Engineer: The target is the tail terminator from Corynebacterium: MVTALELVIEVLAEATGLPVSSKVQRGASGVFLRVEQAAPTAFSPSHDKTMIIVQVYGPHTQLEDILEIIGRCRDFLRFELAGQVPAIVGWDEVSGPVEFPDPDIQDTYARWQFVGYVFTTLA
The starting nanobody is: QVQLQESGGGLVQPGGSLRLSCAASGFTLRKYNMSWVRQAPGEGREWVSSISSKIGYPWYADSVKGRFTIARDNVKNTLYLLMDSLKSDDTAVYYCAKMKNVQDIGSVSYWGQGTQVTVSS

The two are predicted to dock like this:
Amino acid sequence: MVTALELVIEVLAEATGLPVSSKVQRGASGVFLRVEQAAPTAFSPSHDKTMIIVQVYGPHTQLEDILEIIGRCRDFLRFELAGQVPAIVGWDEVSGPVEFPDPDIQDTYARWQFVGYVFTTLA
Amino acid sequence: QVQLQESGGGLVQPGGSLRLSCAASGFTLRKYNMSWVRQAPGEGREWVSSISSKIGYPWYADSVKGRFTIARDNVKNTLYLLMDSLKSDDTAVYYCAKMKNVQDIGSVSYWGQGTQVTVSS
């Protein structure tokens, strides 16, 4: 069984061509994504619903790349995510992008994030 | 059967322009991250530019930023590299490649045949 978090990681890695994981990628030299599950999956008779935080990290000198990638990821999740894999039904955004520094690496890396729900099939 | 076929290379003077094409068959370009990689005589392969699959975000090596533009045509299933302000240092065989990580040449899963670009006065 593949979790909703794992599905979102895989889909975003494929869509962006960037490193995507649930952990901070220490030693990275460019832009990468961290994806977290913000709350336990909510189950229903028709689908499951999982709150996902998408964080985009990059050097401060690459702020334009970070913001552009966020915008394109939000469009992709909103308009194209359904149909990428059979298990994913769709995406509803909870909050748009906001800068949220990572205190461990904020001297060298910026972090911006947005939050949404991913909806998945019961199987 | 998967194939990548590059074309558009040739001899050009410094400051000139070329458009490289990479016709893909056997798969849909938009589903994959694609790149241009070049190899100068006597040197290793150097990543030049990539375009991410679904979000279509272009990436460029520092050596070509502002001079080269990567593009794709999903109707023709063709990847392009528009090269302007060419320099002698740009002389190389240019390969179209299918890859997983847009900036990691080690993630290439399939290479094209290559097309020669020569910048010479």
Where do they meet?

Analyst: The site is mostly helical. The binder's CDR2 lies across target A15, T16, D65, I69, R72 and F76, while CDR1 reaches target E80 and CDR3 meets the target loop at G17. Numbering is sequential along each chain, with no antibody scheme. All structures and binding effects here are predicted, not measured.

Engineer: What does K54V do to the binder?

Analyst: K54, in CDR2, rests against target A15 and F76 and makes a backbone hydrogen bond with A15. The modelled interaction gets weaker, so the starting design remains our template, the best so far. Valine keeps the packing but loses the bond, perhaps because its beta-branched side chain constrains the backbone.

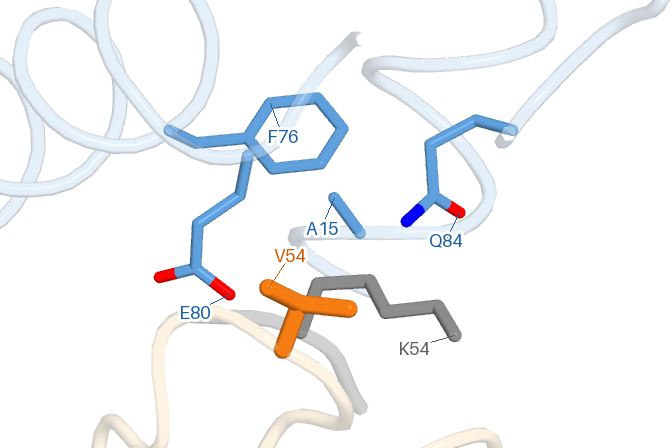
K54V is shown with the old side chain gray, the new one orange, and target A15, F76, E80 and Q84 blue. Only one of the repeated predictions is pictured each time, with dashes for its possible hydrogen bonds; the description keeps to bonds found in a majority of the models.

Engineer: And K31E?

Analyst: K31, in CDR1, has no persistent target contact. This candidate is superior by the score and becomes the template. Glutamate makes no lasting contact either, so the contacts don't explain the gain.

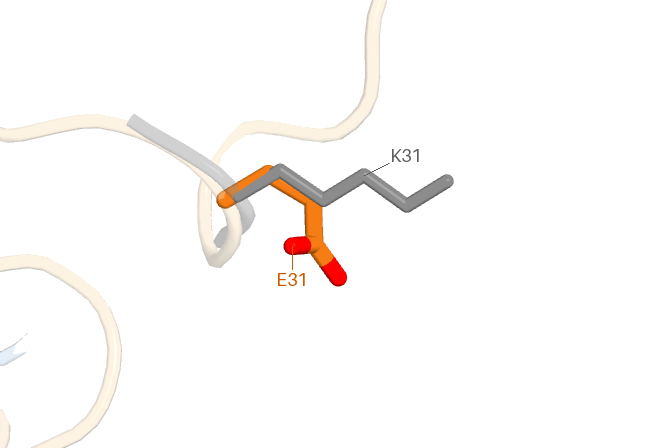
K31E is shown with no target residue close enough to draw.

Engineer: What about K54E?

Analyst: This again replaces the lysine lying on target A15 and F76. The modelled interaction gets much weaker, and the edit is dropped. Both the packing and the backbone bond survive, which suggests a charge effect, possibly repulsion from nearby target E80.

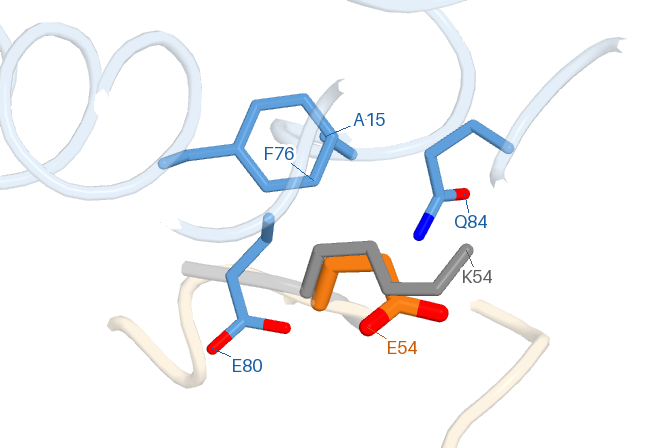
K54E appears beside target A15, F76, E80 and Q84.

Engineer: How do K54Y, Y57I and S109D fare together?

Analyst: K54 has the contacts just described, and S109, in CDR3, has no stable ones. Y57, in CDR2, hydrogen-bonds to target D65 and lies against D65, E68, I69 and R72. The candidate is far inferior by the score and is set aside. It has no reliable placement on the target. Losing the ring at 57 is a plausible cause, but this combination cannot separate the edits.

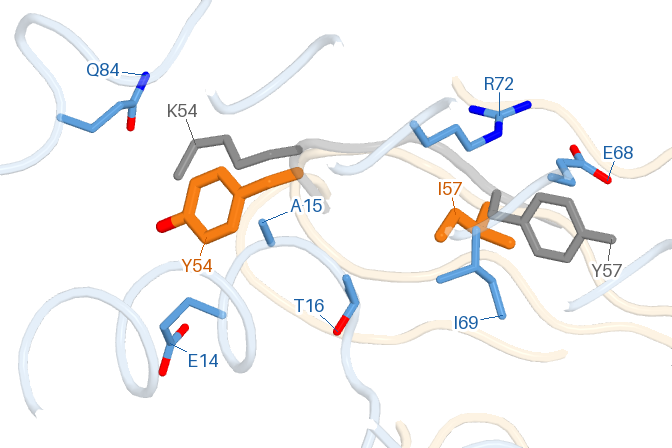
Y57I and K54Y are drawn with target residues including A15, I69, R72 and Q84.

Engineer: What happens with V102L?

Analyst: V102, in CDR3, touches target G17, and their backbones share a hydrogen bond. Leucine makes the modelled interaction much weaker, so valine stays. L102 still touches G17, but that bond disappears, as does the one between binder K54 and target A15, while binder I55 gains contact with target F76. The longer side chain may shift the binder out of register.

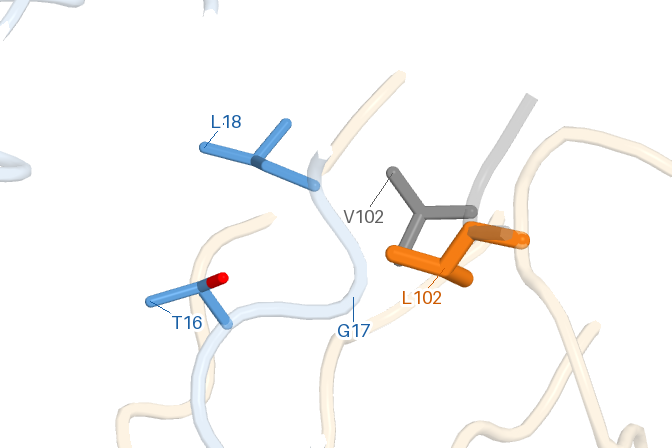
V102L is shown with target T16, G17 and L18.

Engineer: And K100M?

Analyst: K100, in CDR3, only grazes target G17. By the score this candidate is inferior, and the template stands. Methionine grazes G17 too, leaving no clear explanation in the contacts.

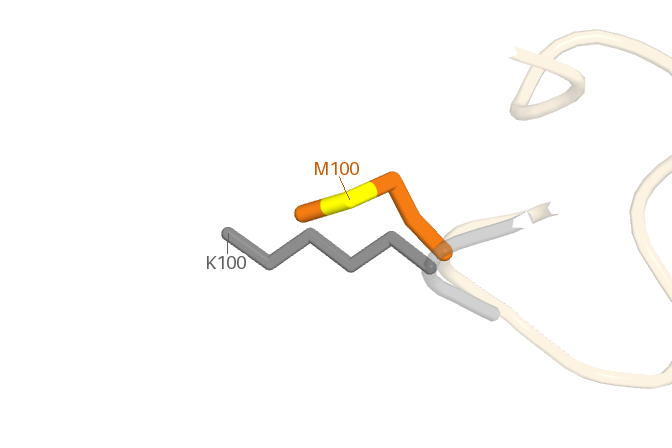
K100M appears with no target residue within drawing range.

Engineer: What about N101Q next door?

Analyst: N101 also just brushes target G17. The modelled interaction gets stronger, and Q101 joins E31 in the template. Glutamine lightly touches target P19 as well as G17. Its extra reach may help, though such faint contacts are thin evidence.

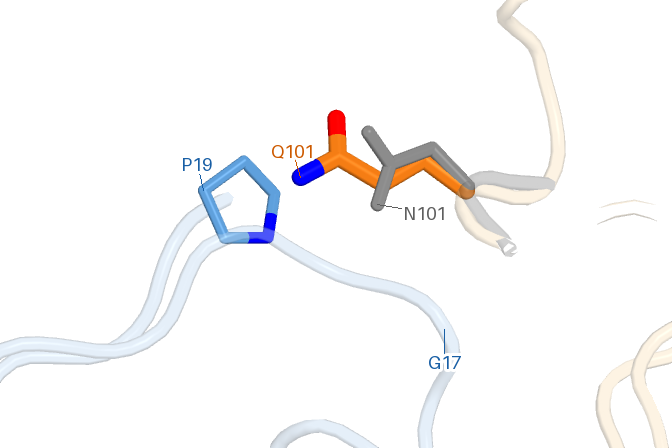
N101Q is drawn near target G17 and P19.

Engineer: How does S52Y do?

Analyst: S52, in CDR2, sits against target T16. Tyrosine is far inferior by the score, so serine is retained. The binder's position becomes uncertain, possibly because a large ring cannot fit where a small serine approaches the target so closely.

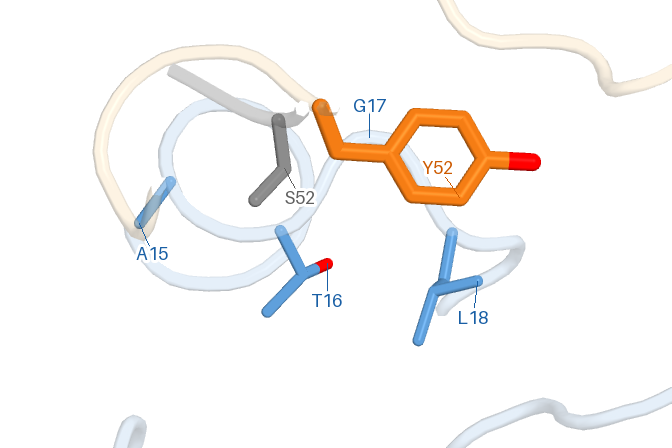
S52Y appears with target A15, T16, G17 and L18.

Engineer: What does Y57I do alone?

Analyst: It removes the tyrosine that bonds to target D65 and covers E68, I69 and R72. The modelled interaction gets much weaker, and Y57 stays. No dependable arrangement emerges, so this edit could by itself account for the earlier combination's result. Isoleucine is hydrophobic but lacks the broad ring and hydroxyl that probably suit this helix.

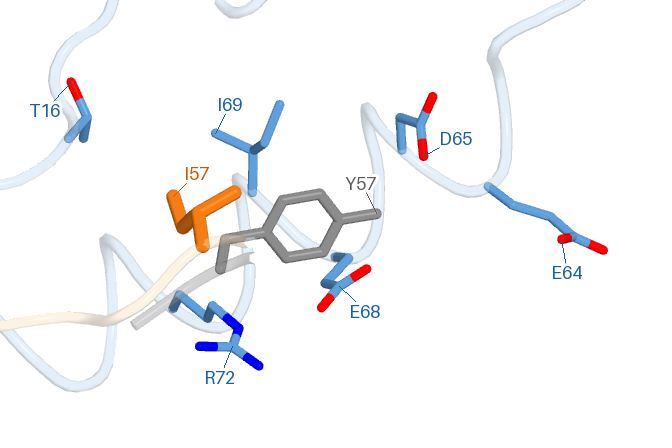
Y57I is shown with target residues including D65, E68, I69 and R72.

Engineer: And R30Y, I55Y and K100N in one candidate?

Analyst: R30, in CDR1, forms a salt bridge with target E80. I55, in CDR2, nestles against target A15, T16 and R72, its backbone bonding to A15 and R72. K100 skims target G17. The combination is far inferior by the score and is discarded. Its contacts cannot be read with confidence. A lost salt bridge or crowding at 55 could contribute, but neither is isolated.

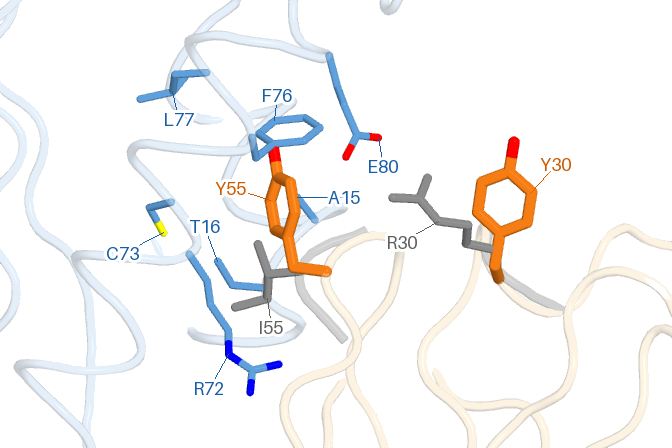
I55Y and R30Y are laid onto the earlier design's pose, near target A15, T16, R72, F76 and E80.

Engineer: What about Y57R?

Analyst: The tyrosine spans acidic D65 and E68, hydrophobic I69 and basic R72 on the target. With arginine, the modelled interaction gets much weaker, leaving the template unchanged. Again there is no trustworthy placement. Since neither isoleucine nor arginine substitutes, the patch seems to favor tyrosine's shape and hydrogen bonding over simple hydrophobicity or positive charge.

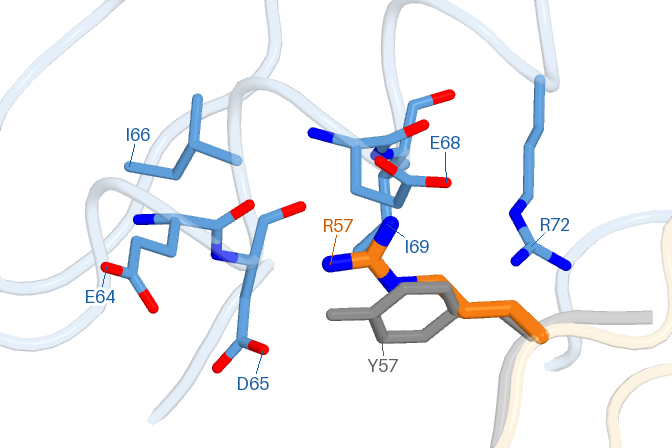
Y57R is laid onto the earlier design's pose, beside target D65, E68, I69 and R72.

Engineer: How does K54V behave on the current template?

Analyst: Here K54 hydrogen-bonds to target Q84, in addition to its contacts with A15 and F76. The candidate is inferior by the score and is not kept. Valine preserves the packing but bonds to neither A15 nor Q84. Binder S52 gains a hydrogen bond to the backbone of target T16, apparently too little to compensate.

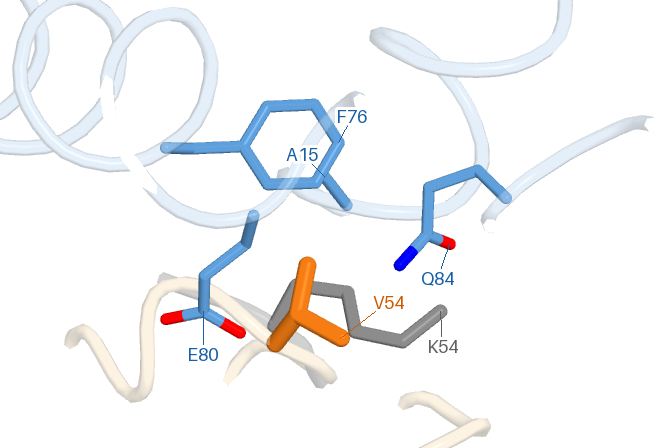
K54V is drawn with target A15, F76, E80 and Q84.

Engineer: And N33H?

Analyst: N33, in CDR1, lightly contacts target E14, T16 and G17. The modelled interaction gets much weaker, so asparagine remains. Histidine presses against G17, and binder K54 and I55 gain packing against target Q84 and F76 respectively, but K54 loses its backbone bond to target A15. As with V102L, extra bulk may displace CDR2.

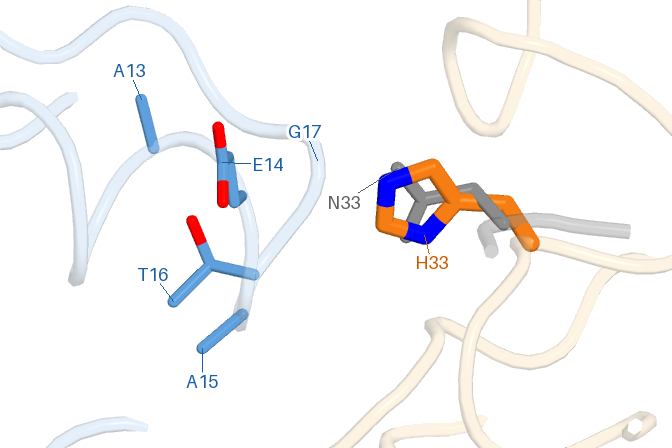
N33H appears beside target A13 through G17.

Engineer: What comes of Y32A, S53A and K54Y together?

Analyst: Y32, in CDR1, has no consistent target contact. S53, in CDR2, hydrogen-bonds to the backbone of target E14 and A15, and K54 engages target A15, F76 and Q84. The modelled interaction gets stronger, and all three edits enter the template. A32 makes no firm contact, while A53 trades serine's bonds for packing on A15. Y54 keeps the bonds to A15 and Q84 and lies against A15, F76 and Q84. Its ring may cover this patch better, but no single edit can take the credit.

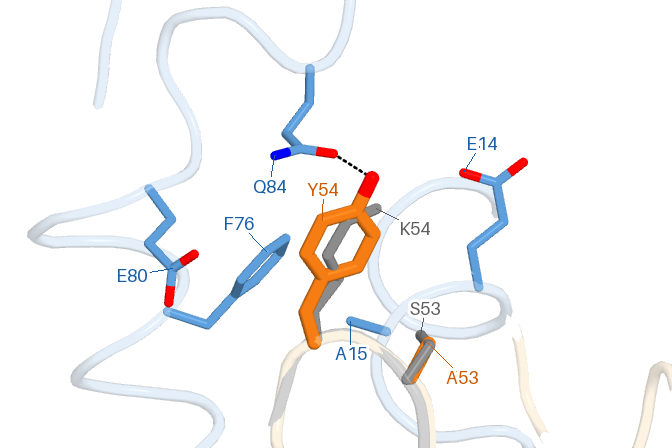
K54Y and S53A are shown with target E14, A15, F76, E80 and Q84.

Engineer: What does R30I do?

Analyst: It replaces the arginine paired with target E80. By the score the candidate is inferior, so R30 stays. Isoleucine finds no lasting contact, and the missing salt bridge is the likely cost.

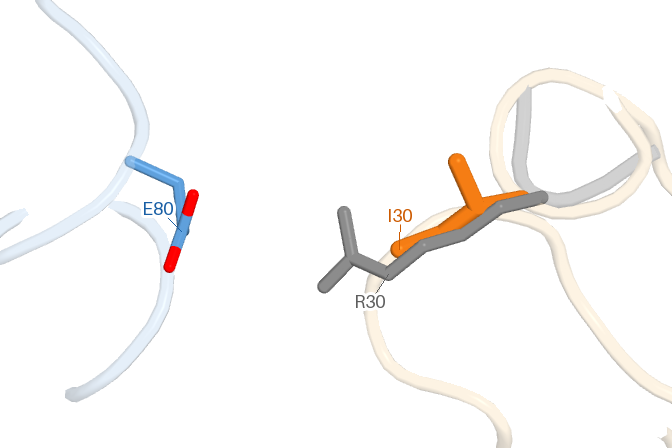
R30I is drawn with target E80.

Engineer: Which design is best overall?

Analyst: The one carrying K31E, Y32A, S53A, K54Y and N101Q. Its modelled interaction is much stronger than the starting design's, and its interface is confidently predicted. Its sequence is: QVQLQESGGGLVQPGGSLRLSCAASGFTLREANMSWVRQAPGEGREWVSSISAYIGYPWYADSVKGRFTIARDNVKNTLYLLMDSLKSDDTAVYYCAKMKQVQDIGSVSYWGQGTQVTVSS

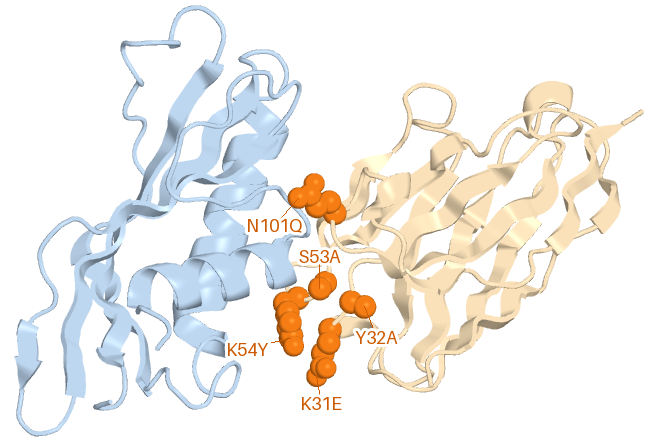
The final complex shows the target in pale blue, the binder in pale orange, and side chains that differ from the start as orange spheres.

Engineer: So what does this target want from a binder?

Analyst: The predictions favor an interface carried by CDR2. That means tyrosine at binder position 57 against the target helix from D65 to R72, and backbone bonds from binder positions 54 and 55 to target A15. At 54 they favor a long or aromatic side chain reaching target Q84, with tyrosine supported only alongside binder A32 and A53. Binder G56 bonds to target R72, and binder W59 covers target L18, V31, D65 and I69, though neither is varied here.

Around that core, they favor binder arginine at 30 for the salt bridge, glutamine at 101, and compact S52, N33 and V102 against target T16 and G17. Binder E31 and K100 are preferred for unclear reasons. They disfavor valine or glutamate at 54, isoleucine or arginine at 57, and extra bulk at 33, 52 or 102, even where it brings new packing.